Student: The target is a DUF6979 family protein from Aeromonas: MNKTVYGLAAVEAAGLVSFGTKPREAWDMAVKDLSASARAKGCPRSAFIGLCDMGYVRKSKPIVFDVDELGKNARYAIEAVRILKNSSFNYKADKLWHTVIQESDNPEKQHNGQMHVVMALMDARLIDFSRV

The starting design is a 93-residue minibinder: SLAFDEEILFVIAKRVMELKDKVPPSKDVRLARRKLILVLVKNLDKVDRGEELDDESFDAFDDIEEFRELAGREEEFRKLRDEIEELRRRQRQ

Predicted complex (target, then binder):
Amino acid sequence: MNKTVYGLAAVEAAGLVSFGTKPREAWDMAVKDLSASARAKGCPRSAFIGLCDMGYVRKSKPIVFDVDELGKNARYAIEAVRILKNSSFNYKADKLWHTVIQESDNPEKQHNGQMHVVMALMDARLIDFSRV
Amino acid sequence: SLAFDEEILFVIAKRVMELKDKVPPSKDVRLARRKLILVLVKNLDKVDRGEELDDESFDAFDDIEEFRELAGREEEFRKLRDEIEELRRRQRQ
């Protein structure tokens, strides 16, 4: 896949969330014109929803306040955003992932679109860093 | 009328998503839709800051030439522009 597919979906979904659509529905609407395999991909979906549920996406309503209540893919995205907040360094998706995963129980794991979601939202200024 | 400006943005956002069902998907159409959504979010930020939308705010939608041409749906895009202009006329009264 071209890595921009999940990034484009994330930006579209975040735009819908800014207008009051709930995160699950916003993601499903954003991916409905993609292939069946892209629509079914859980890693980028969970990353987007987790960021919204923590309130890190513009105008999203926080409903989770402890990152440990989130699934693993959402926690990766949360950690990535926290790294971006605390660093003046210019990250790309692969380096950001390396930083996220290096102290995990499987540091050789590859990301499966969740960092494309994070980077697209960051680049589009759709992350509300005042909430991170 | 900040409430009215917000209503206009919601109408545009709804219409943009409706075009998704009427336009064949492509990378270029998805990119154009992303640009349009970002313009909508930028204008929502103005309203959230208490700034009223002006003619320049709406001109940004006309600058998204790529969406009009790549969508292949000139009539649907024309309907959207006409709806926006009518809402703005009502706003000025």

Where do they meet?

Tutor: Nothing here is measured in a lab; the structures and every mutation's effect are computed predictions. The binder's first two helices cover a target surface with hydrophobic L8, V11, L16 and F19, acidic E12 and D33, and basic K32, R58 and K59.

Student: Binder A13, in helix 1, touches target F19, and V41, in helix 2, touches target R58 and L126. True or false: A13→V + V41→A changes predicted binding very little.

Tutor: False; predicted binding deteriorates, and no reliable pose emerges. One side chain grows while the other shrinks, which may disturb the fit, but their effects cannot be separated.

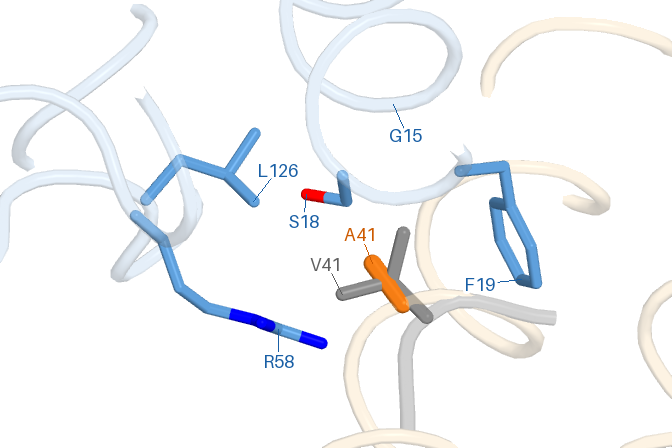
V41→A beside target G15, S18, F19, R58 and L126, with the old side chain gray, the new one orange and the target blue. Throughout, dashed lines are the polar contacts of just the one model drawn; only those that persist from model to model count as bonds in the text.

Student: In helix 2, K27 has no steady target contact, R33 forms salt bridges with target E12 and D33, and D45 forms one with target R58. Is K27→N + R33→T + D45→K predicted to improve on the running best?

Tutor: No, it is a large step backward, with no dependable pose. Threonine cannot replace arginine's salt bridges, and lysine at 45 would probably repel target R58.

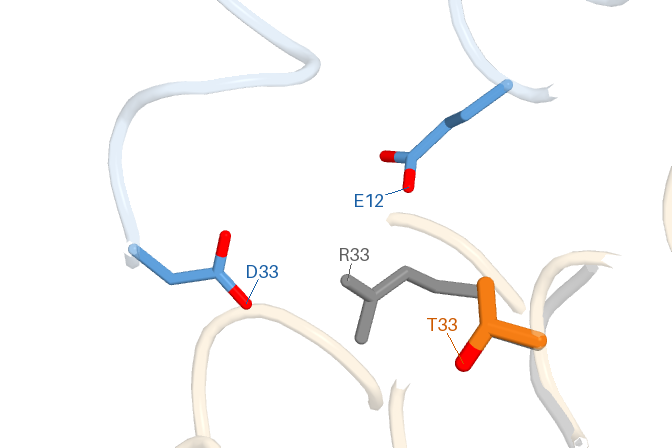
R33→T with target E12 and D33.

Student: Further along helix 2, L40 rests on target F19, and L44 on target S18, F19 and K59. Does L40→V + L44→T + D45→Q damage the interface?

Tutor: Yes, binding likely suffers badly, and the placement becomes uncertain. Shorter side chains would cover target F19 less well, and neutral glutamine gives up a salt bridge.

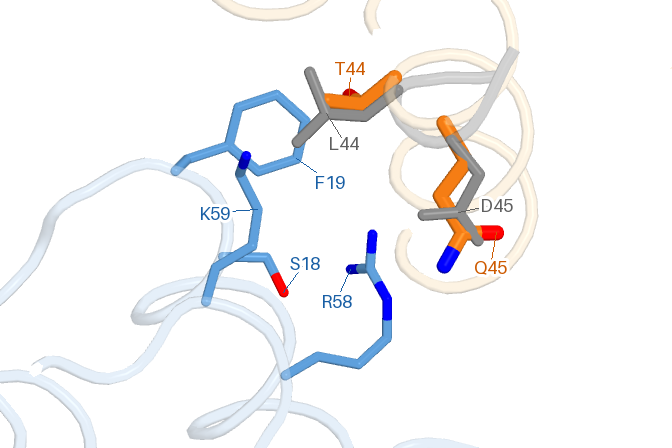
D45→Q and L44→T with target S18, F19, R58 and K59.

Student: F10, in helix 1, also touches target F19. R30, in helix 2, pairs with target D33 and touches L34. Will F10→L + R30→V engage the target more strongly?

Tutor: No, less strongly, the prediction says, and it offers no trustworthy pose. Losing an aromatic ring, a positive charge or both could be responsible.

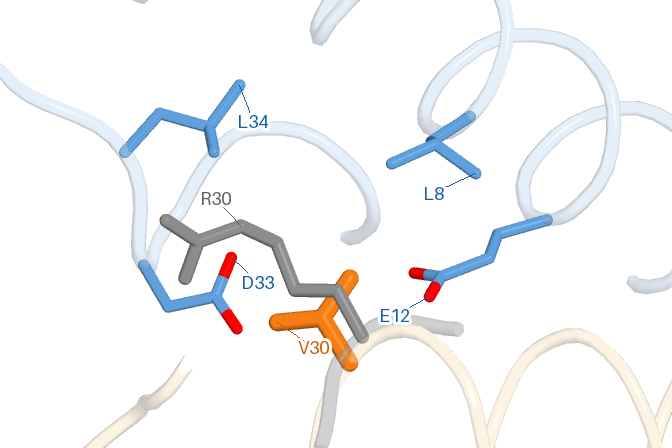
R30→V with target L8, E12, D33 and L34.

Student: A13 sits against target F19, while D48, in helix 2, bridges target R58 and K59. Does A13→D + D48→G give better predicted affinity?

Tutor: No, far poorer, with no settled pose. Aspartate puts a charge against a hydrophobic ring, and glycine removes two salt bridges and may destabilize the helix.

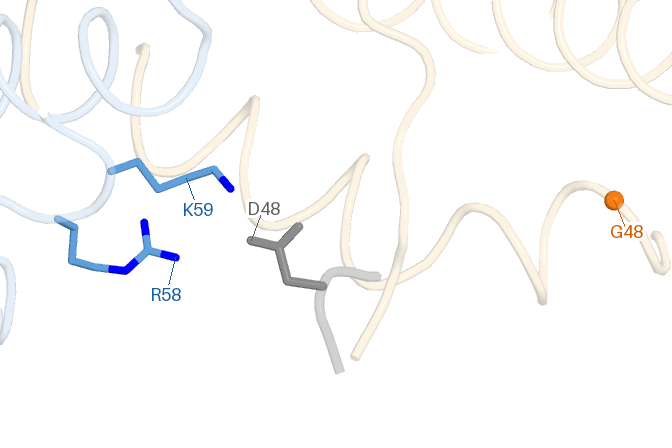
D48→G with target R58 and K59.

Student: In the loop after helix 1, P25 touches target D33 and S26 has no steady partner. R34, in helix 2, lies against target L8 and V11. In the model, does P25→D + S26→P + R34→F tighten or loosen the complex?

Tutor: It loosens it greatly, leaving the pose unresolved. Aspartate may repel target D33, the shifted proline may reshape the loop, and phenylalanine lacks arginine's flexibility and charge.

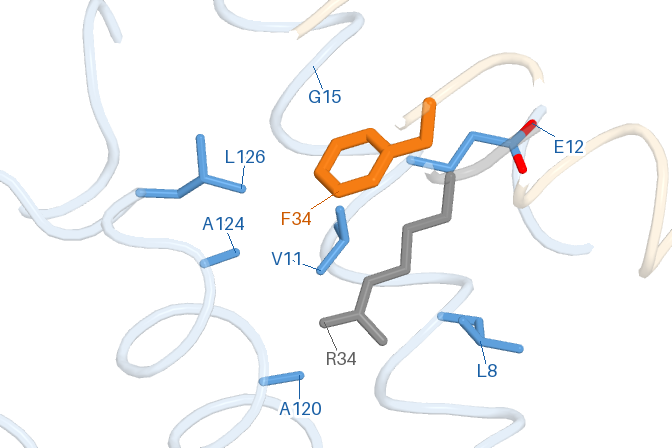
R34→F with target L8, V11, E12, G15, A120, A124 and L126.

Student: R30 pairs with target D33, L40 touches target F19, and D48 pairs with target R58 and K59. True or false: R30→K + L40→V + D48→K changes predicted binding very little.

Tutor: False; it deteriorates, without a reliable pose. Position 30 keeps its charge, so the reversal at 48, facing two basic residues, is a natural suspect, though no candidate isolates it.

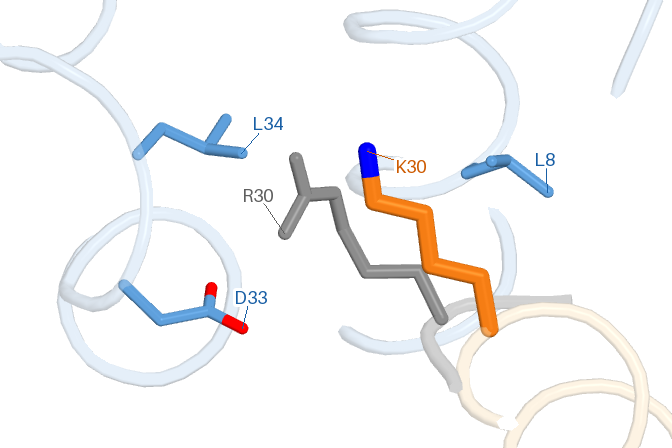
R30→K with target L8, D33 and L34.

Student: F10 contacts target F19, and R34 contacts target L8 and V11. Is F10→L + R34→K a predicted improvement?

Tutor: No, a step backward, and the binder's position is unclear. Both substitutions look conservative, so the ring or arginine's broad hydrogen-bonding tip may matter specifically.

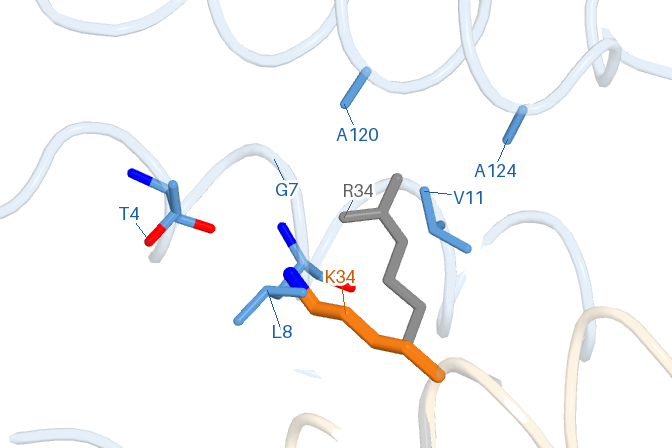
R34→K with target T4, G7, L8, V11, A120 and A124.

Student: K20, in helix 1, bridges target E12 and D33, touches K32 and hydrogen-bonds to the target backbone at M29 and A30. V41 touches target R58 and L126. Does K20→R + V41→A damage the interface?

Tutor: No, it likely benefits binding, and this becomes the running best. R20 lies against target M29, though near like-charged K32, and A41 just grazes target G15, S18 and F19. Binder R33 loses its bridge to target D33, while binder R34 leaves target V11 for a salt bridge with E12 and a hydrogen bond to A30's backbone. The smaller alanine may let the helix reseat, but it also appeared in a losing pair, so context seems to matter.

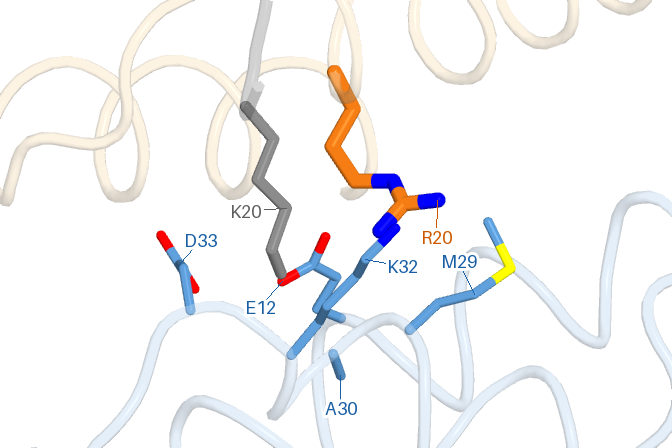
K20→R with target E12, M29, A30, K32 and D33.

Student: R20 now touches target M29, and its neighbor D21 pairs with target K32. Will R20→Y + D21→Q engage the target more strongly?

Tutor: No, far less strongly in the prediction, with no dependable pose. Both charges disappear, and the bulky ring may fit poorly.

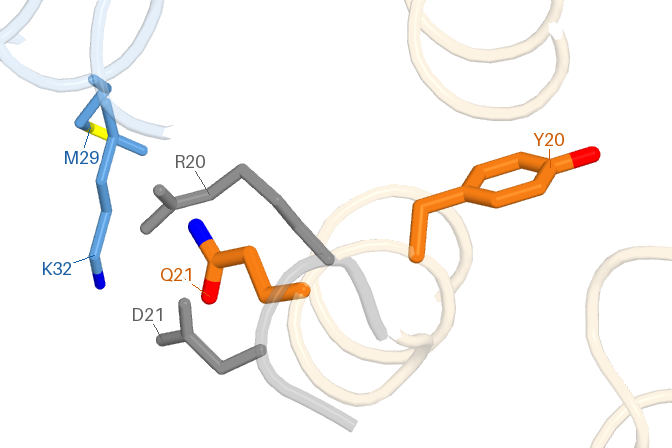
R20→Y and D21→Q with target M29 and K32.

Student: M17, in helix 1, touches target L16 and M29, and P25 touches target D33. Does M17→N + P25→S give better predicted affinity?

Tutor: Yes, better, and both mutations carry forward. N17 keeps the contact with target M29, S25 hydrogen-bonds to target D33, and binder R33 regains its bridge to that aspartate. Serine's hydroxyl offers a donor that proline lacks, a plausible source of the gain.

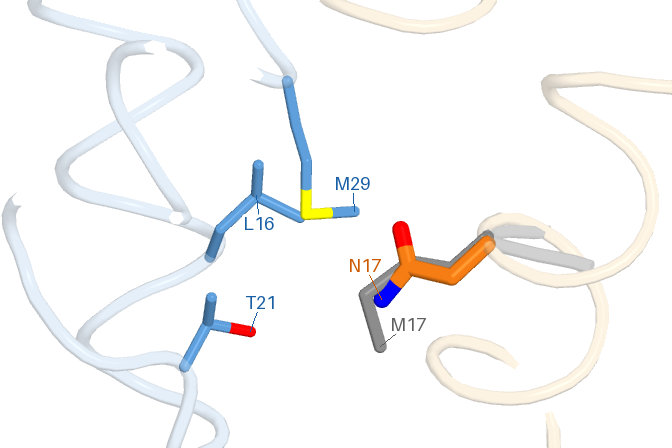
M17→N with target L16, T21 and M29.

Student: E6, in helix 1, has no steady target contact, A13 touches target F19, and K42, in helix 2, only brushes target A124. In the model, does E6→R + A13→V + K42→Y tighten or loosen the complex?

Tutor: It tightens it greatly, giving a new running best. Y42 hydrogen-bonds to the backbone of target A124, V13 stays on target F19, and binder L44 picks up target K59. R6 still has no steady partner. The tyrosine may add an anchor and valine more hydrophobic cover, although valine was also in an earlier losing pair.

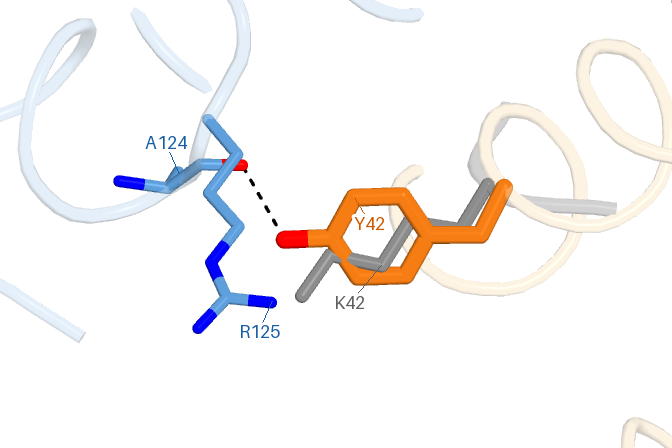
K42→Y with target A124 and R125.

Student: N17 touches target M29, and A41 lightly meets target G15, S18 and F19. True or false: N17→S + A41→E changes predicted binding very little.

Tutor: False; it deteriorates sharply, and no reliable pose remains. Glutamate probably crowds a charge into a tight, largely nonpolar spot, while serine may fall short of target M29.

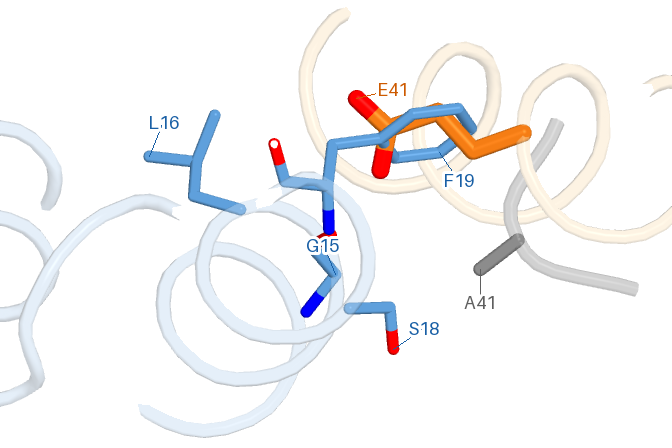
A41→E with target G15, L16, S18 and F19.

Student: F10 touches target F19, and D45 now bridges both target R58 and K59. Is F10→L + D45→K a predicted improvement?

Tutor: No, a large step backward, with the pose uncertain. Lysine would turn attraction into repulsion, though leucine may share the blame, since every candidate carrying it has lost ground.

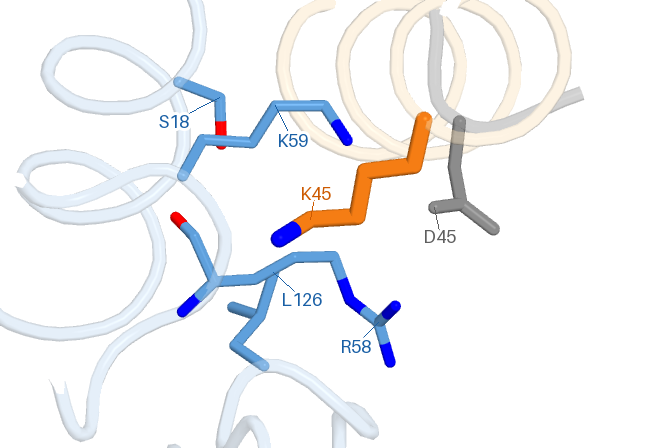
D45→K with target S18, R58, K59 and L126.

Student: With F10 on target F19 and D48 paired with target K59, does F10→N + D48→E damage the interface?

Tutor: Yes, binding likely suffers badly. N10 and E48 hardly reach those partners, binder R30 loses its bridge to target D33, and binder L44 leaves target K59. Asparagine is probably a poor substitute for a ring, and the acid's length may matter alongside its charge.

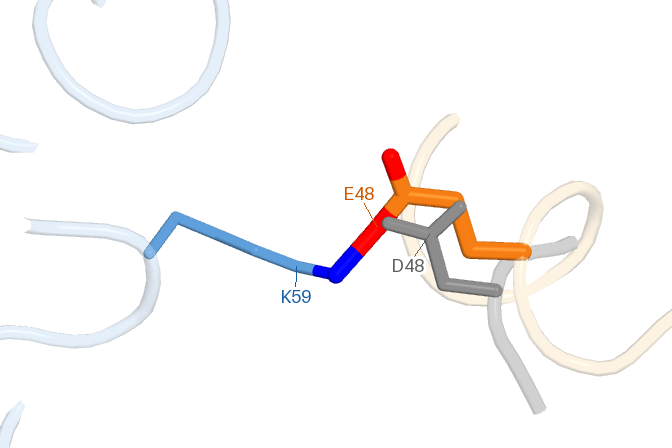
D48→E with target K59.

Student: Neither E74, in a loop, nor Q91, in helix 5, has a steady target contact. Will E74→D + Q91→S engage the target more strongly?

Tutor: Yes, more strongly by prediction, so both are kept. Neither gains a steady partner. Binder R20 adds a hydrogen bond to target M29's backbone and binder S25 gains packing against target D33, while binder R30 loses its bridge there. The contacts don't explain how such remote mutations help.

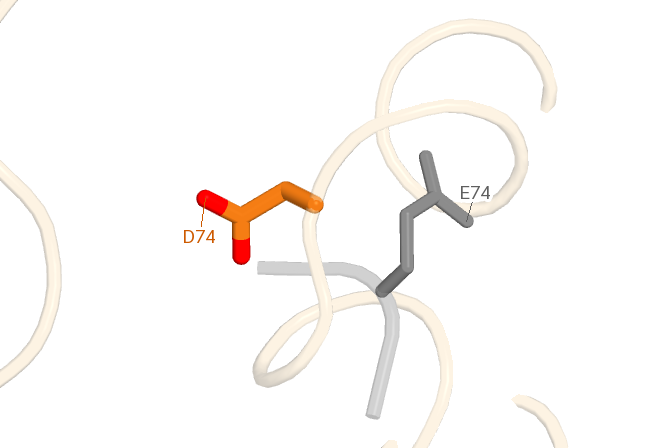
E74→D, with no target residue close enough to draw.

Student: N17 touches target M29, and Y42 hydrogen-bonds to target A124's backbone. Does N17→Q + Y42→K give better predicted affinity?

Tutor: No, far poorer. Q17 reaches target L16 as well as M29, but K42 only skims target A124, and binder D21 loses its bridge to target K32. That fits tyrosine being an anchor, though glutamine could also contribute to the loss.

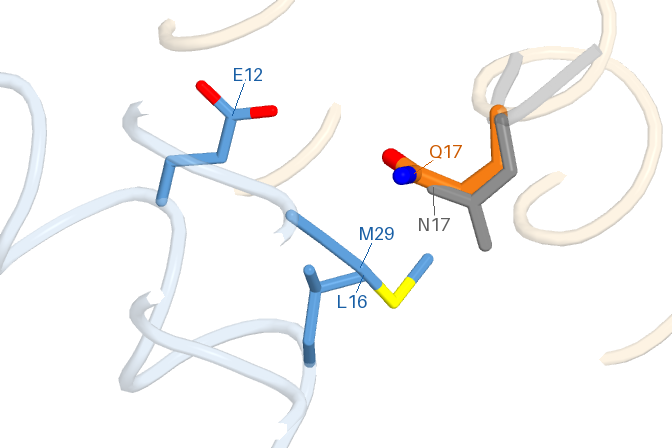
N17→Q with target E12, L16 and M29.

Student: R20 now bridges target E12 and holds target M29 by packing and a backbone hydrogen bond. L40 touches target F19. In the model, does R20→E + L40→Y tighten or loosen the complex?

Tutor: It loosens it greatly, with no trustworthy pose. Glutamate would face the like charge of target E12, and tyrosine may be too large beside target F19.

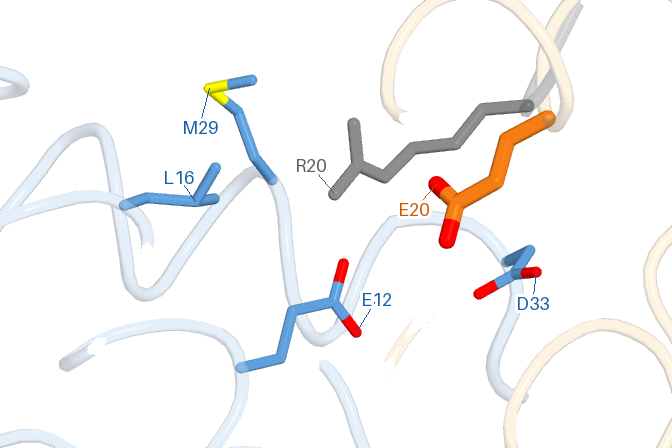
R20→E with target E12, L16, M29 and D33.

Student: In helix 2, L31 touches target L8, and L44 touches target S18 and F19. True or false: L31→V + L44→M changes predicted binding very little.

Tutor: False; it deteriorates. V31 has no steady target contact, and M44 keeps only target F19. Leucine's reach and branched shape seem to suit these spots better.

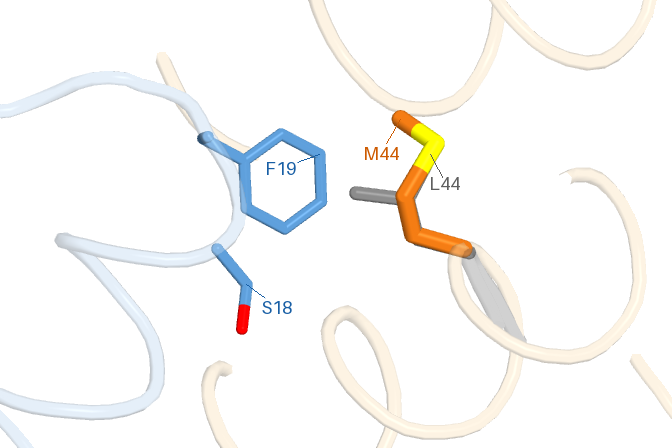
L44→M with target S18 and F19.

Student: Which design comes out best overall?

Tutor: The one carrying E6→R + A13→V + M17→N + K20→R + P25→S + V41→A + K42→Y + E74→D + Q91→S. Its modelled interface is confident, and its predicted binding is far better than the start's.

Its sequence is: SLAFDREILFVIVKRVNELRDKVPSSKDVRLARRKLILVLAYNLDKVDRGEELDDESFDAFDDIEEFRELAGRDEEFRKLRDEIEELRRRSRQ

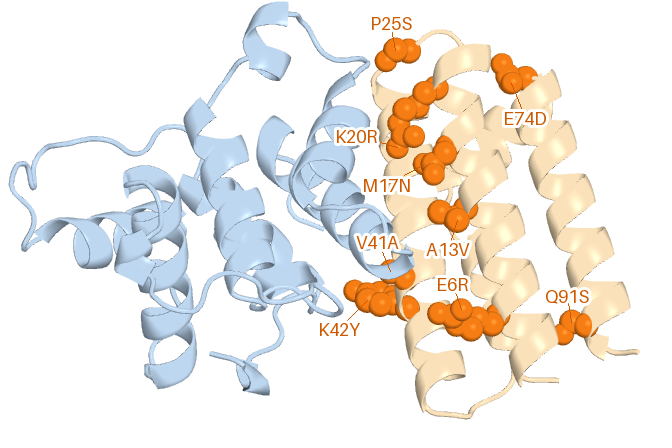
The final complex, with the target pale blue, the binder pale orange and side chains differing from the start as orange spheres.

Student: What does this target want from a binder?

Tutor: Mutations always came in groups, so single-position preferences are inferences. The predictions favor hydrophobic cover for target F19 from binder L9, F10, V13, L40 and L44, with a small alanine nearby at 41. Binder L31, I37 and L38 extend that cover toward target L8, L16 and V11.

They also favor complementary charges: binder arginines at 20, 30, 33 and 34 around target E12 and D33, and aspartates at 21, 45 and 48 facing target K32, R58 and K59. Binder N17 rests on target M29, while S25 and Y42 hydrogen-bond to target D33 and the A124 backbone.

Avoid reversing those charges, putting acids at binder 13 or 41, or replacing the ring at 10 or 42. Even swapping leucine for valine, or aspartate for glutamate, at the interface accompanies weaker predicted binding.